Researcher: The target is a bacterial methylated-DNA--protein-cysteine methyltransferase.

Target sequence: MNEQIYHAIYKSPVGDLQILCTEEALLSLGVQGEQESSEIFEENALIRQIKREMDQYFAGKRKEFTIPLDMRGTEFQKKVWQALREIPYGETCTYKEIAEKIGNPKACRAVGMANHCNPIGIVVPCHRVIGADGRLTGYAGGLAMKEALLQLEAKFKK

Starting binder: SKYSRAERRFILRRYSRPFDYFEPRFSKDFRREVREVLRGDHSLKEAEERLDRRVERYEKMIDELQ

Predicted starting complex, target first:
Amino acid sequence: MNEQIYHAIYKSPVGDLQILCTEEALLSLGVQGEQESSEIFEENALIRQIKREMDQYFAGKRKEFTIPLDMRGTEFQKKVWQALREIPYGETCTYKEIAEKIGNPKACRAVGMANHCNPIGIVVPCHRVIGADGRLTGYAGGLAMKEALLQLEAKFKK
Amino acid sequence: SKYSRAERRFILRRYSRPFDYFEPRFSKDFRREVREVLRGDHSLKEAEERLDRRVERYEKMIDELQ
Repeated sequence: MNEQIYHAIYKSPVGDLQILCTEEALLSLGVQGEQESSEIFEENALIRQIKREMDQYFAGKRKEFTIPLDMRGTEFQKKVWQALREIPYGETCTYKEIAEKIGNPKACRAVGMANHCNPIGIVVPCHRVIGADGRLTGYAGGLAMKEALLQLEAKFKK
Repeated sequence: SKYSRAERRFILRRYSRPFDYFEPRFSKDFRREVREVLRGDHSLKEAEERLDRRVERYEKMIDELQ
């Protein structure tokens, strides 16, 4: 009936990341706007997997994730997020290229909005989408985090 | 009934924001609606459905701008 949502904090080189998941799938990963030091966490097998894979990613040892995802959103958002998952590690696409890939080449602005609404940062790689003109840039975690993630991936691409 | 802290964070992360990047006038109204949903007695699923319908309208409107 009501699903259980688990909460954890992952301390990363780019800042603290809030993990939200069910017992079976990751729901949200991204920068926490306010730190919650008094919360009680119950780690489960999924949270341990998420933290292990994030450790490997930031060490440059993991280029693809095996974490089960539950991408919740509008049908359009899910199309965009699925296309993001196809961008290879260490590569980038423009918002226009994503719009073309999902079969709606005139939807560049809506793709930008969906990219910013991505609830599962890093694992769904919205940081790999860039603006052709620089004005569709932006990242939920801020430009410094986006640049750090892109630099990490460029360094370890080989 | 109120949302758990985790459920509240999930709603806020999904629905608060990048409308100010595209249409600041709509993001203000949308953020108000998010706060009203969070004050209400909706299940998480009902809240998602209500807010997703609003997002869909914005998605179509943005695509119609030239």

Modeller: All structures and binding outcomes here are computed predictions, not measurements.

Researcher: What does E59N do, in the binder's third helix?

Modeller: It is predicted to destabilize the complex severely. Binder E59 hydrogen-bonds to target T74 and rests against T74, F76 and M113. Asparagine is shorter and neutral, so lost reach or charge could be responsible, but the binder has no reliable placement from which to read new contacts.

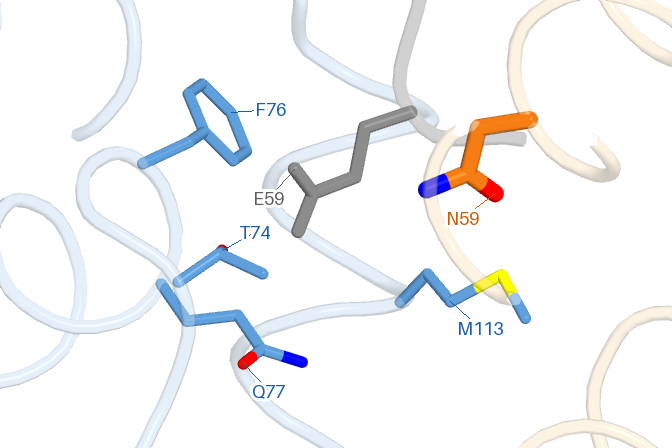
E59N beside target T74, F76, Q77 and M113, with the old side chain gray, the new one orange and target residues blue. In every panel, a dashed line is a polar contact in that particular model; some don't hold up in repeat predictions, and the text doesn't count them.

Researcher: And E59M?

Modeller: That design comes out far behind the start in the prediction, with an uncertain pose. Methionine might suit target F76 and M113, but it is a poor substitute in the hydrogen bond to T74.

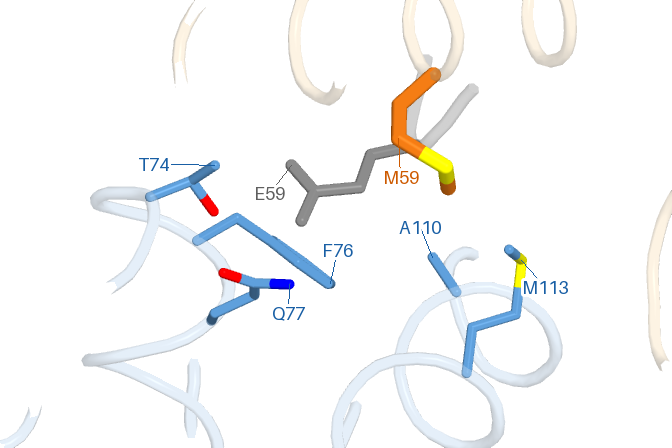
E59M with target T74, F76, A110 and M113.

Researcher: How does E59L compare?

Modeller: It is far inferior to the start by the score. Leucine is branched and nonpolar, and it too leaves the binder's placement unresolved. Hydrophobic bulk apparently cannot replace glutamate here.

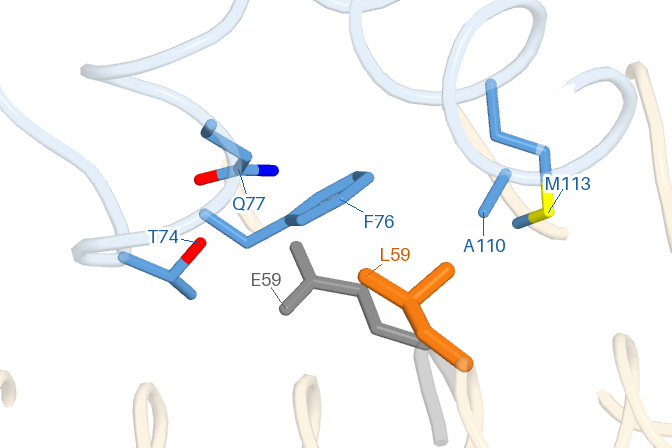
E59L with target T74, F76, A110 and M113.

Researcher: What about E59Q?

Modeller: The modelled interface deteriorates sharply, again without a dependable pose, so the start remains the running best. Glutamine keeps glutamate's length and can hydrogen-bond, which suggests the carboxylate itself matters. Target T74 lies just before a helix, and helix beginnings often favor a nearby negative charge.

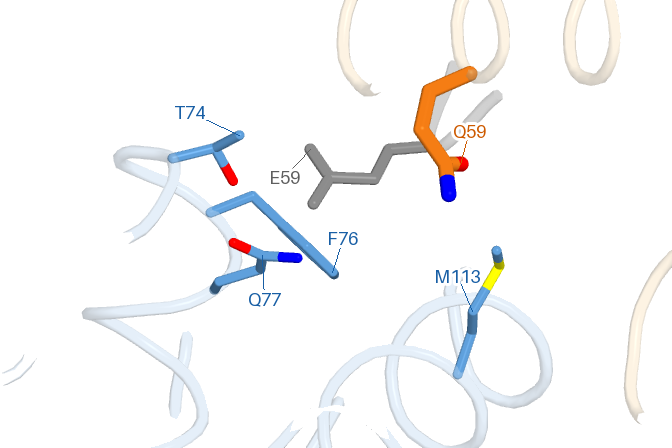
E59Q near target T74, F76, Q77 and M113.

Researcher: What happens a turn further along, with D63M?

Modeller: This edit is predicted to stabilize the complex and enters the running best. Aspartate touches target A107, whereas methionine lies against F76 and A110, a nonpolar patch that plausibly prefers an uncharged, flexible side chain. Binder Q66 also gains contact with target A107 and R109.

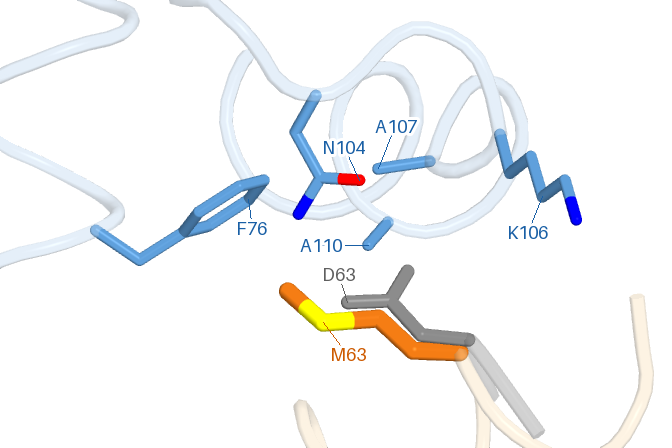
D63M among target F76, A107 and A110.

Researcher: In the first helix, what does Y21F change?

Modeller: The design is about level with the running best by the score, so Y21 stays. Both rings contact target H116, while a neighboring contact moves from T137 to G138. The hydroxyl seems to add little in this setting.

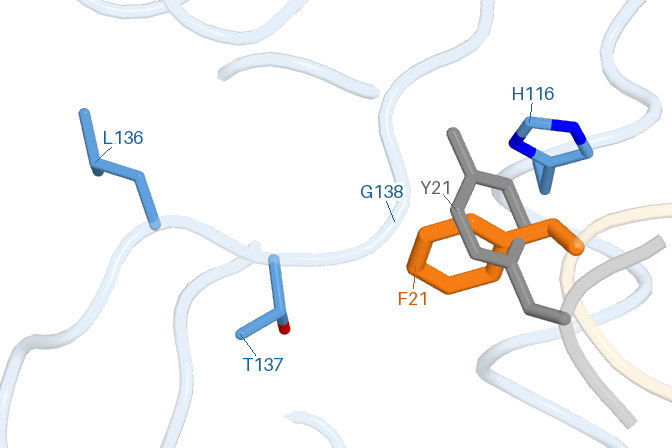
Y21F beside target H116, T137 and G138.

Researcher: And R13V, in the same helix?

Modeller: It comes out ahead in the prediction and is carried forward with D63M. Arginine leans on target G30, while valine meets P119, and binder Q66 loses its contact with target R109. A compact nonpolar side chain against the proline ring may account for the gain.

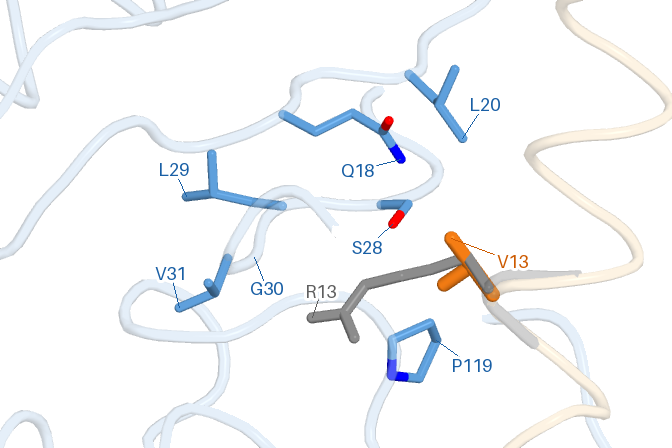
R13V with target S28, G30, V31 and P119.

Researcher: How does R5E+F10R fare, also in the first helix?

Modeller: The pair is predicted to destabilize the complex greatly and is dropped. Binder position 5 trades a salt bridge with target E39 for a like charge near E36. Binder F10 had nestled against target I5, L20, L27, S28 and R72. Arginine bonds to the L27 backbone, but gives up most of that packing and puts positive charge beside R72. Repulsion and lost packing are both plausible causes, and the edits cannot be judged separately.

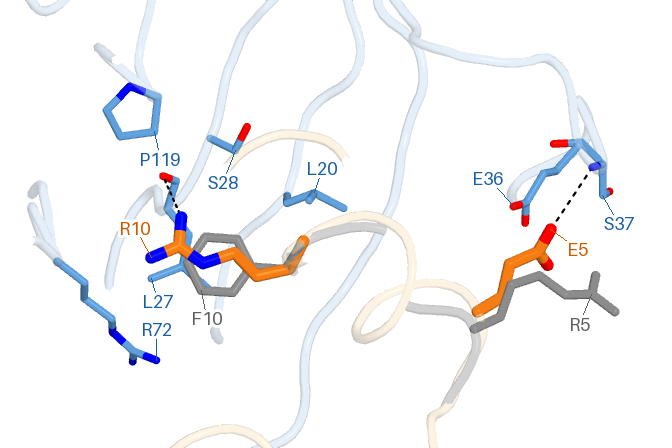
R5E+F10R with target L20, L27, E36 and R72.

Researcher: What about P18S+F22R, in the first helix and the following loop?

Modeller: The modelled interface is about as good as before, and neither edit is kept. Binder position 18 only grazes the target with either residue. F22 contacts target G112, M113 and H116 and bonds through its backbone to R109, while arginine finds no lasting partner. New contacts from binder R9 to target H7 and binder R17 to target A140 may compensate.

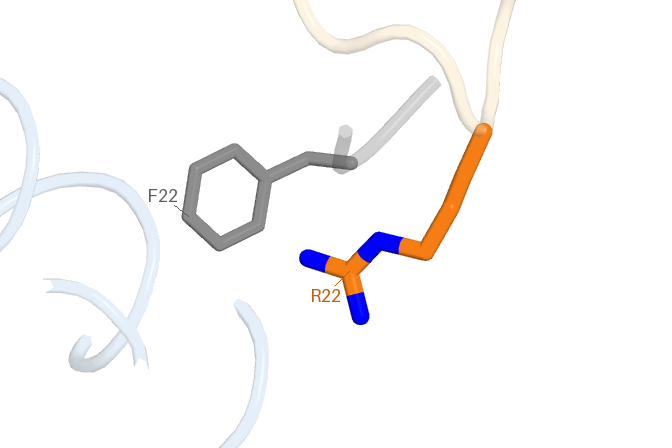
F22R with the old binder overlaid on the new pose and no target residue near enough to draw.

Researcher: What comes of F10L+R17K, both in the first helix?

Modeller: It roughly ties in the prediction, leaving the running best unchanged. Leucine holds on to target L20 and L27, though it loses I5, S28 and R72. Lysine, like the arginine before it, just brushes target H116 and A140. Covering the target's leucines may be the main job of binder position 10.

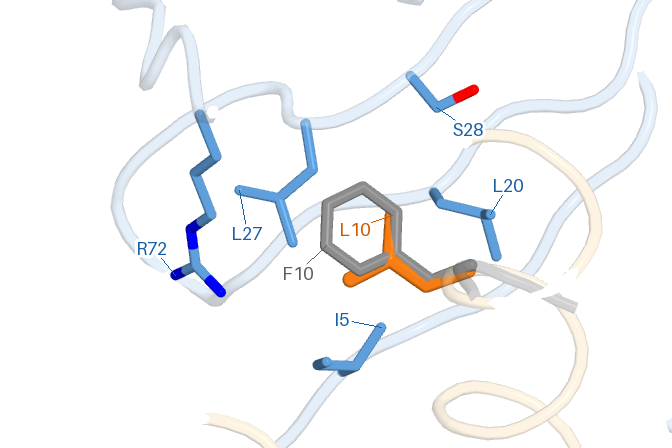
F10L among target I5, L20, L27 and R72.

Researcher: And R9L+V13R, a turn apart on that helix?

Modeller: By the score it is neither superior nor inferior, so R9 and V13 stay. Leucine at 9 loses the hydrogen bond to target Q18 and sits against H7 and L20. The restored arginine at 13 leaves target P119 and bonds to Q18, S28 and the V31 backbone. Since valine alone was favored earlier, the edits may offset each other, but R9L is not seen in isolation.

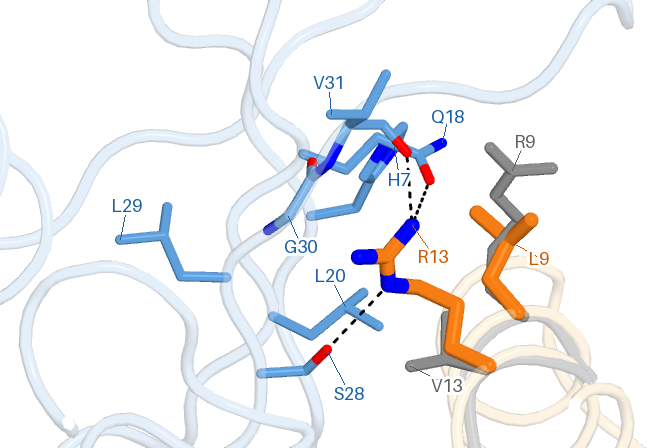
R9L+V13R with target H7, Q18, L20, S28 and V31.

Researcher: What does P18A+F22L do?

Modeller: The modelled interface improves, and both edits join the running best. Their own contacts do not explain it: alanine skims target C117 where proline skimmed H116, and leucine keeps only a faint touch on M113 from phenylalanine's broader contact. Nearby, binder R17 gains a backbone hydrogen bond to target H116 and contact with A140, and binder Y21 reaches target G112. The pair may let this segment settle differently. Removing proline is not sufficient, since P18S+F22R also removes it.

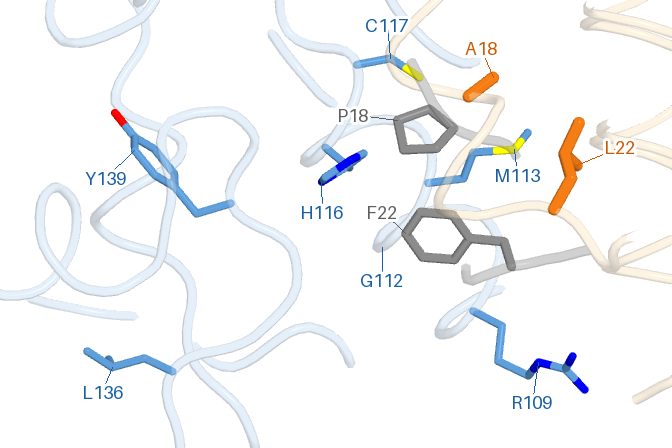
P18A+F22L near target G112, M113, H116 and C117.

Researcher: Back in the third helix, how does D52T do?

Modeller: It comes out behind in the prediction, so D52 stays. Threonine keeps aspartate's contact with target T74 and adds G73, but binder V13 and R14 both lose target P119. The missing charge or threonine's branching might disturb the fit, though the local contacts show no clear fault.

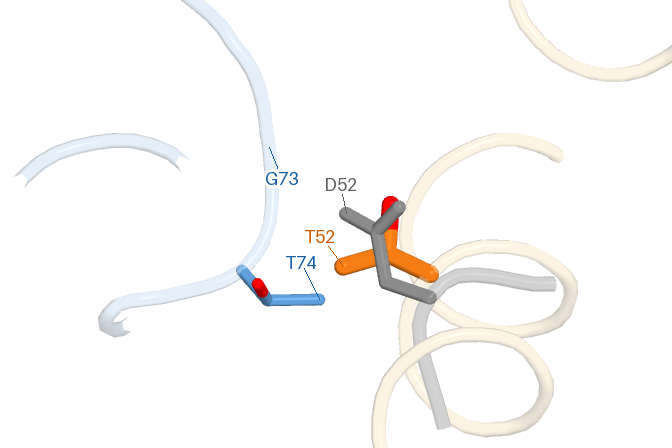
D52T beside target G73 and T74.

Researcher: What is the result of V13Q+D52K?

Modeller: That design is far inferior by the score and is set aside. Glutamine exchanges the contact with target P119 for hydrogen bonds to Q18 and S28. Lysine touches target G73 as well as T74 while reversing the charge at 52, and binder F10 loses target R72. Either edit could be responsible.

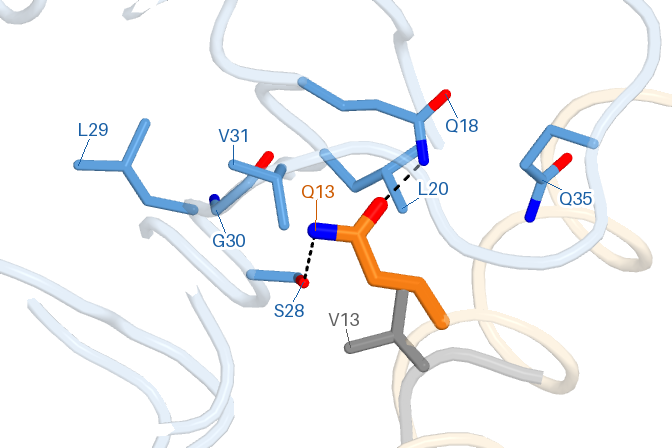
V13Q with target Q18, L20 and S28.

Researcher: And V13K+E59Y?

Modeller: The modelled interface deteriorates badly, and the running best stands. Lysine leaves target P119 to bond with Q18 and the backbone of G30 and V31. Tyrosine spreads over target F76, Q77, A110, M113 and A114, with new hydrogen bonds but none to T74. That fits a need for glutamate at 59, although the lysine may share the blame.

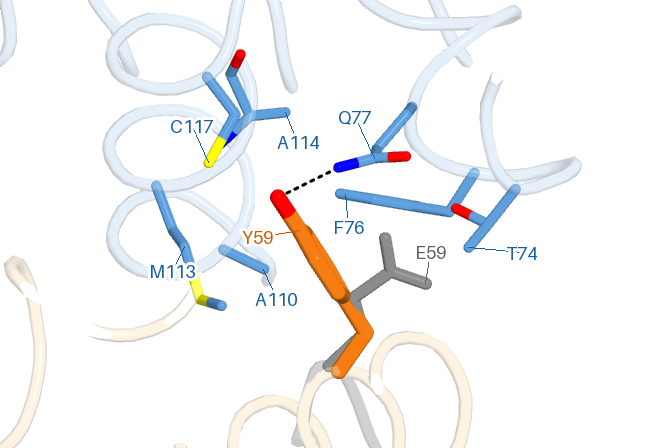
E59Y among target T74, F76, Q77, M113 and A114.

Researcher: What does D52F do?

Modeller: It is predicted to destabilize the complex strongly and is not kept. Phenylalanine loses aspartate's contact with target T74 and finds no stable replacement. The binder shifts, bringing its Y3 and I11 against target T74 and G73, while its R5, A6 and R9 lose packing on target E39, I5 and H7. A large ring here seems incompatible with the earlier pose.

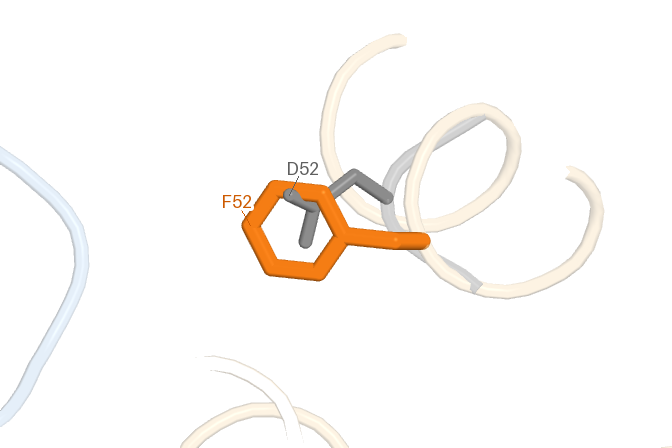
D52F with the old binder superimposed on the new pose and no target residue within drawing range.

Researcher: Which design is best overall?

Modeller: The one carrying R13V+P18A+F22L+D63M, which comes out far ahead of the start in the prediction and has a confidently modelled interface.

Its sequence: SKYSRAERRFILVRYSRAFDYLEPRFSKDFRREVREVLRGDHSLKEAEERLDRRVERYEKMIMELQ

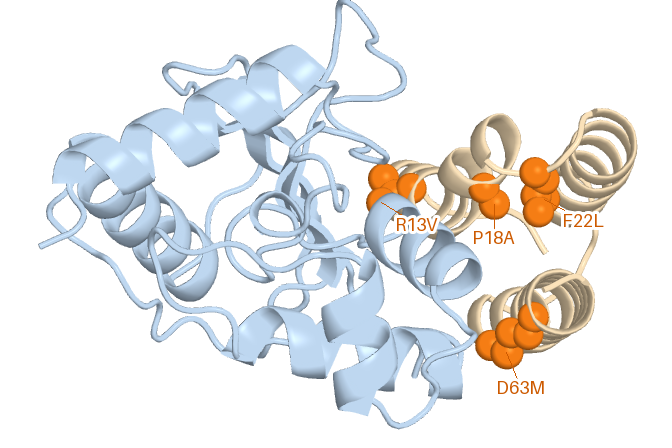
The whole final complex, with the target pale blue, the binder pale orange and side chains that differ from the start as orange spheres.

Researcher: What does this target want from a binder?

Modeller: On the binder's third helix, the predictions favor glutamate at 59 bonding to target T74, aspartate at 52 beside that same threonine, and methionine at 63 on target F76, A107 and A110. Binder I62 extends that nonpolar contact, though it is never varied.

On the first helix, they favor a hydrophobic residue at 10 against target L20 and L27, and valine at 13 against P119. Binder R5 and R9 face target E39, while binder R17 and an aromatic ring at 21 meet target H116. Alanine at 18 and leucine at 22 are favored as a pair, despite little direct contact.

The predictions argue against replacing binder E59, even with glutamine, against threonine or phenylalanine at 52, and against placing like charges beside target E36 and R72 together. Extra hydrogen bonds or broader contact do not by themselves raise predicted affinity.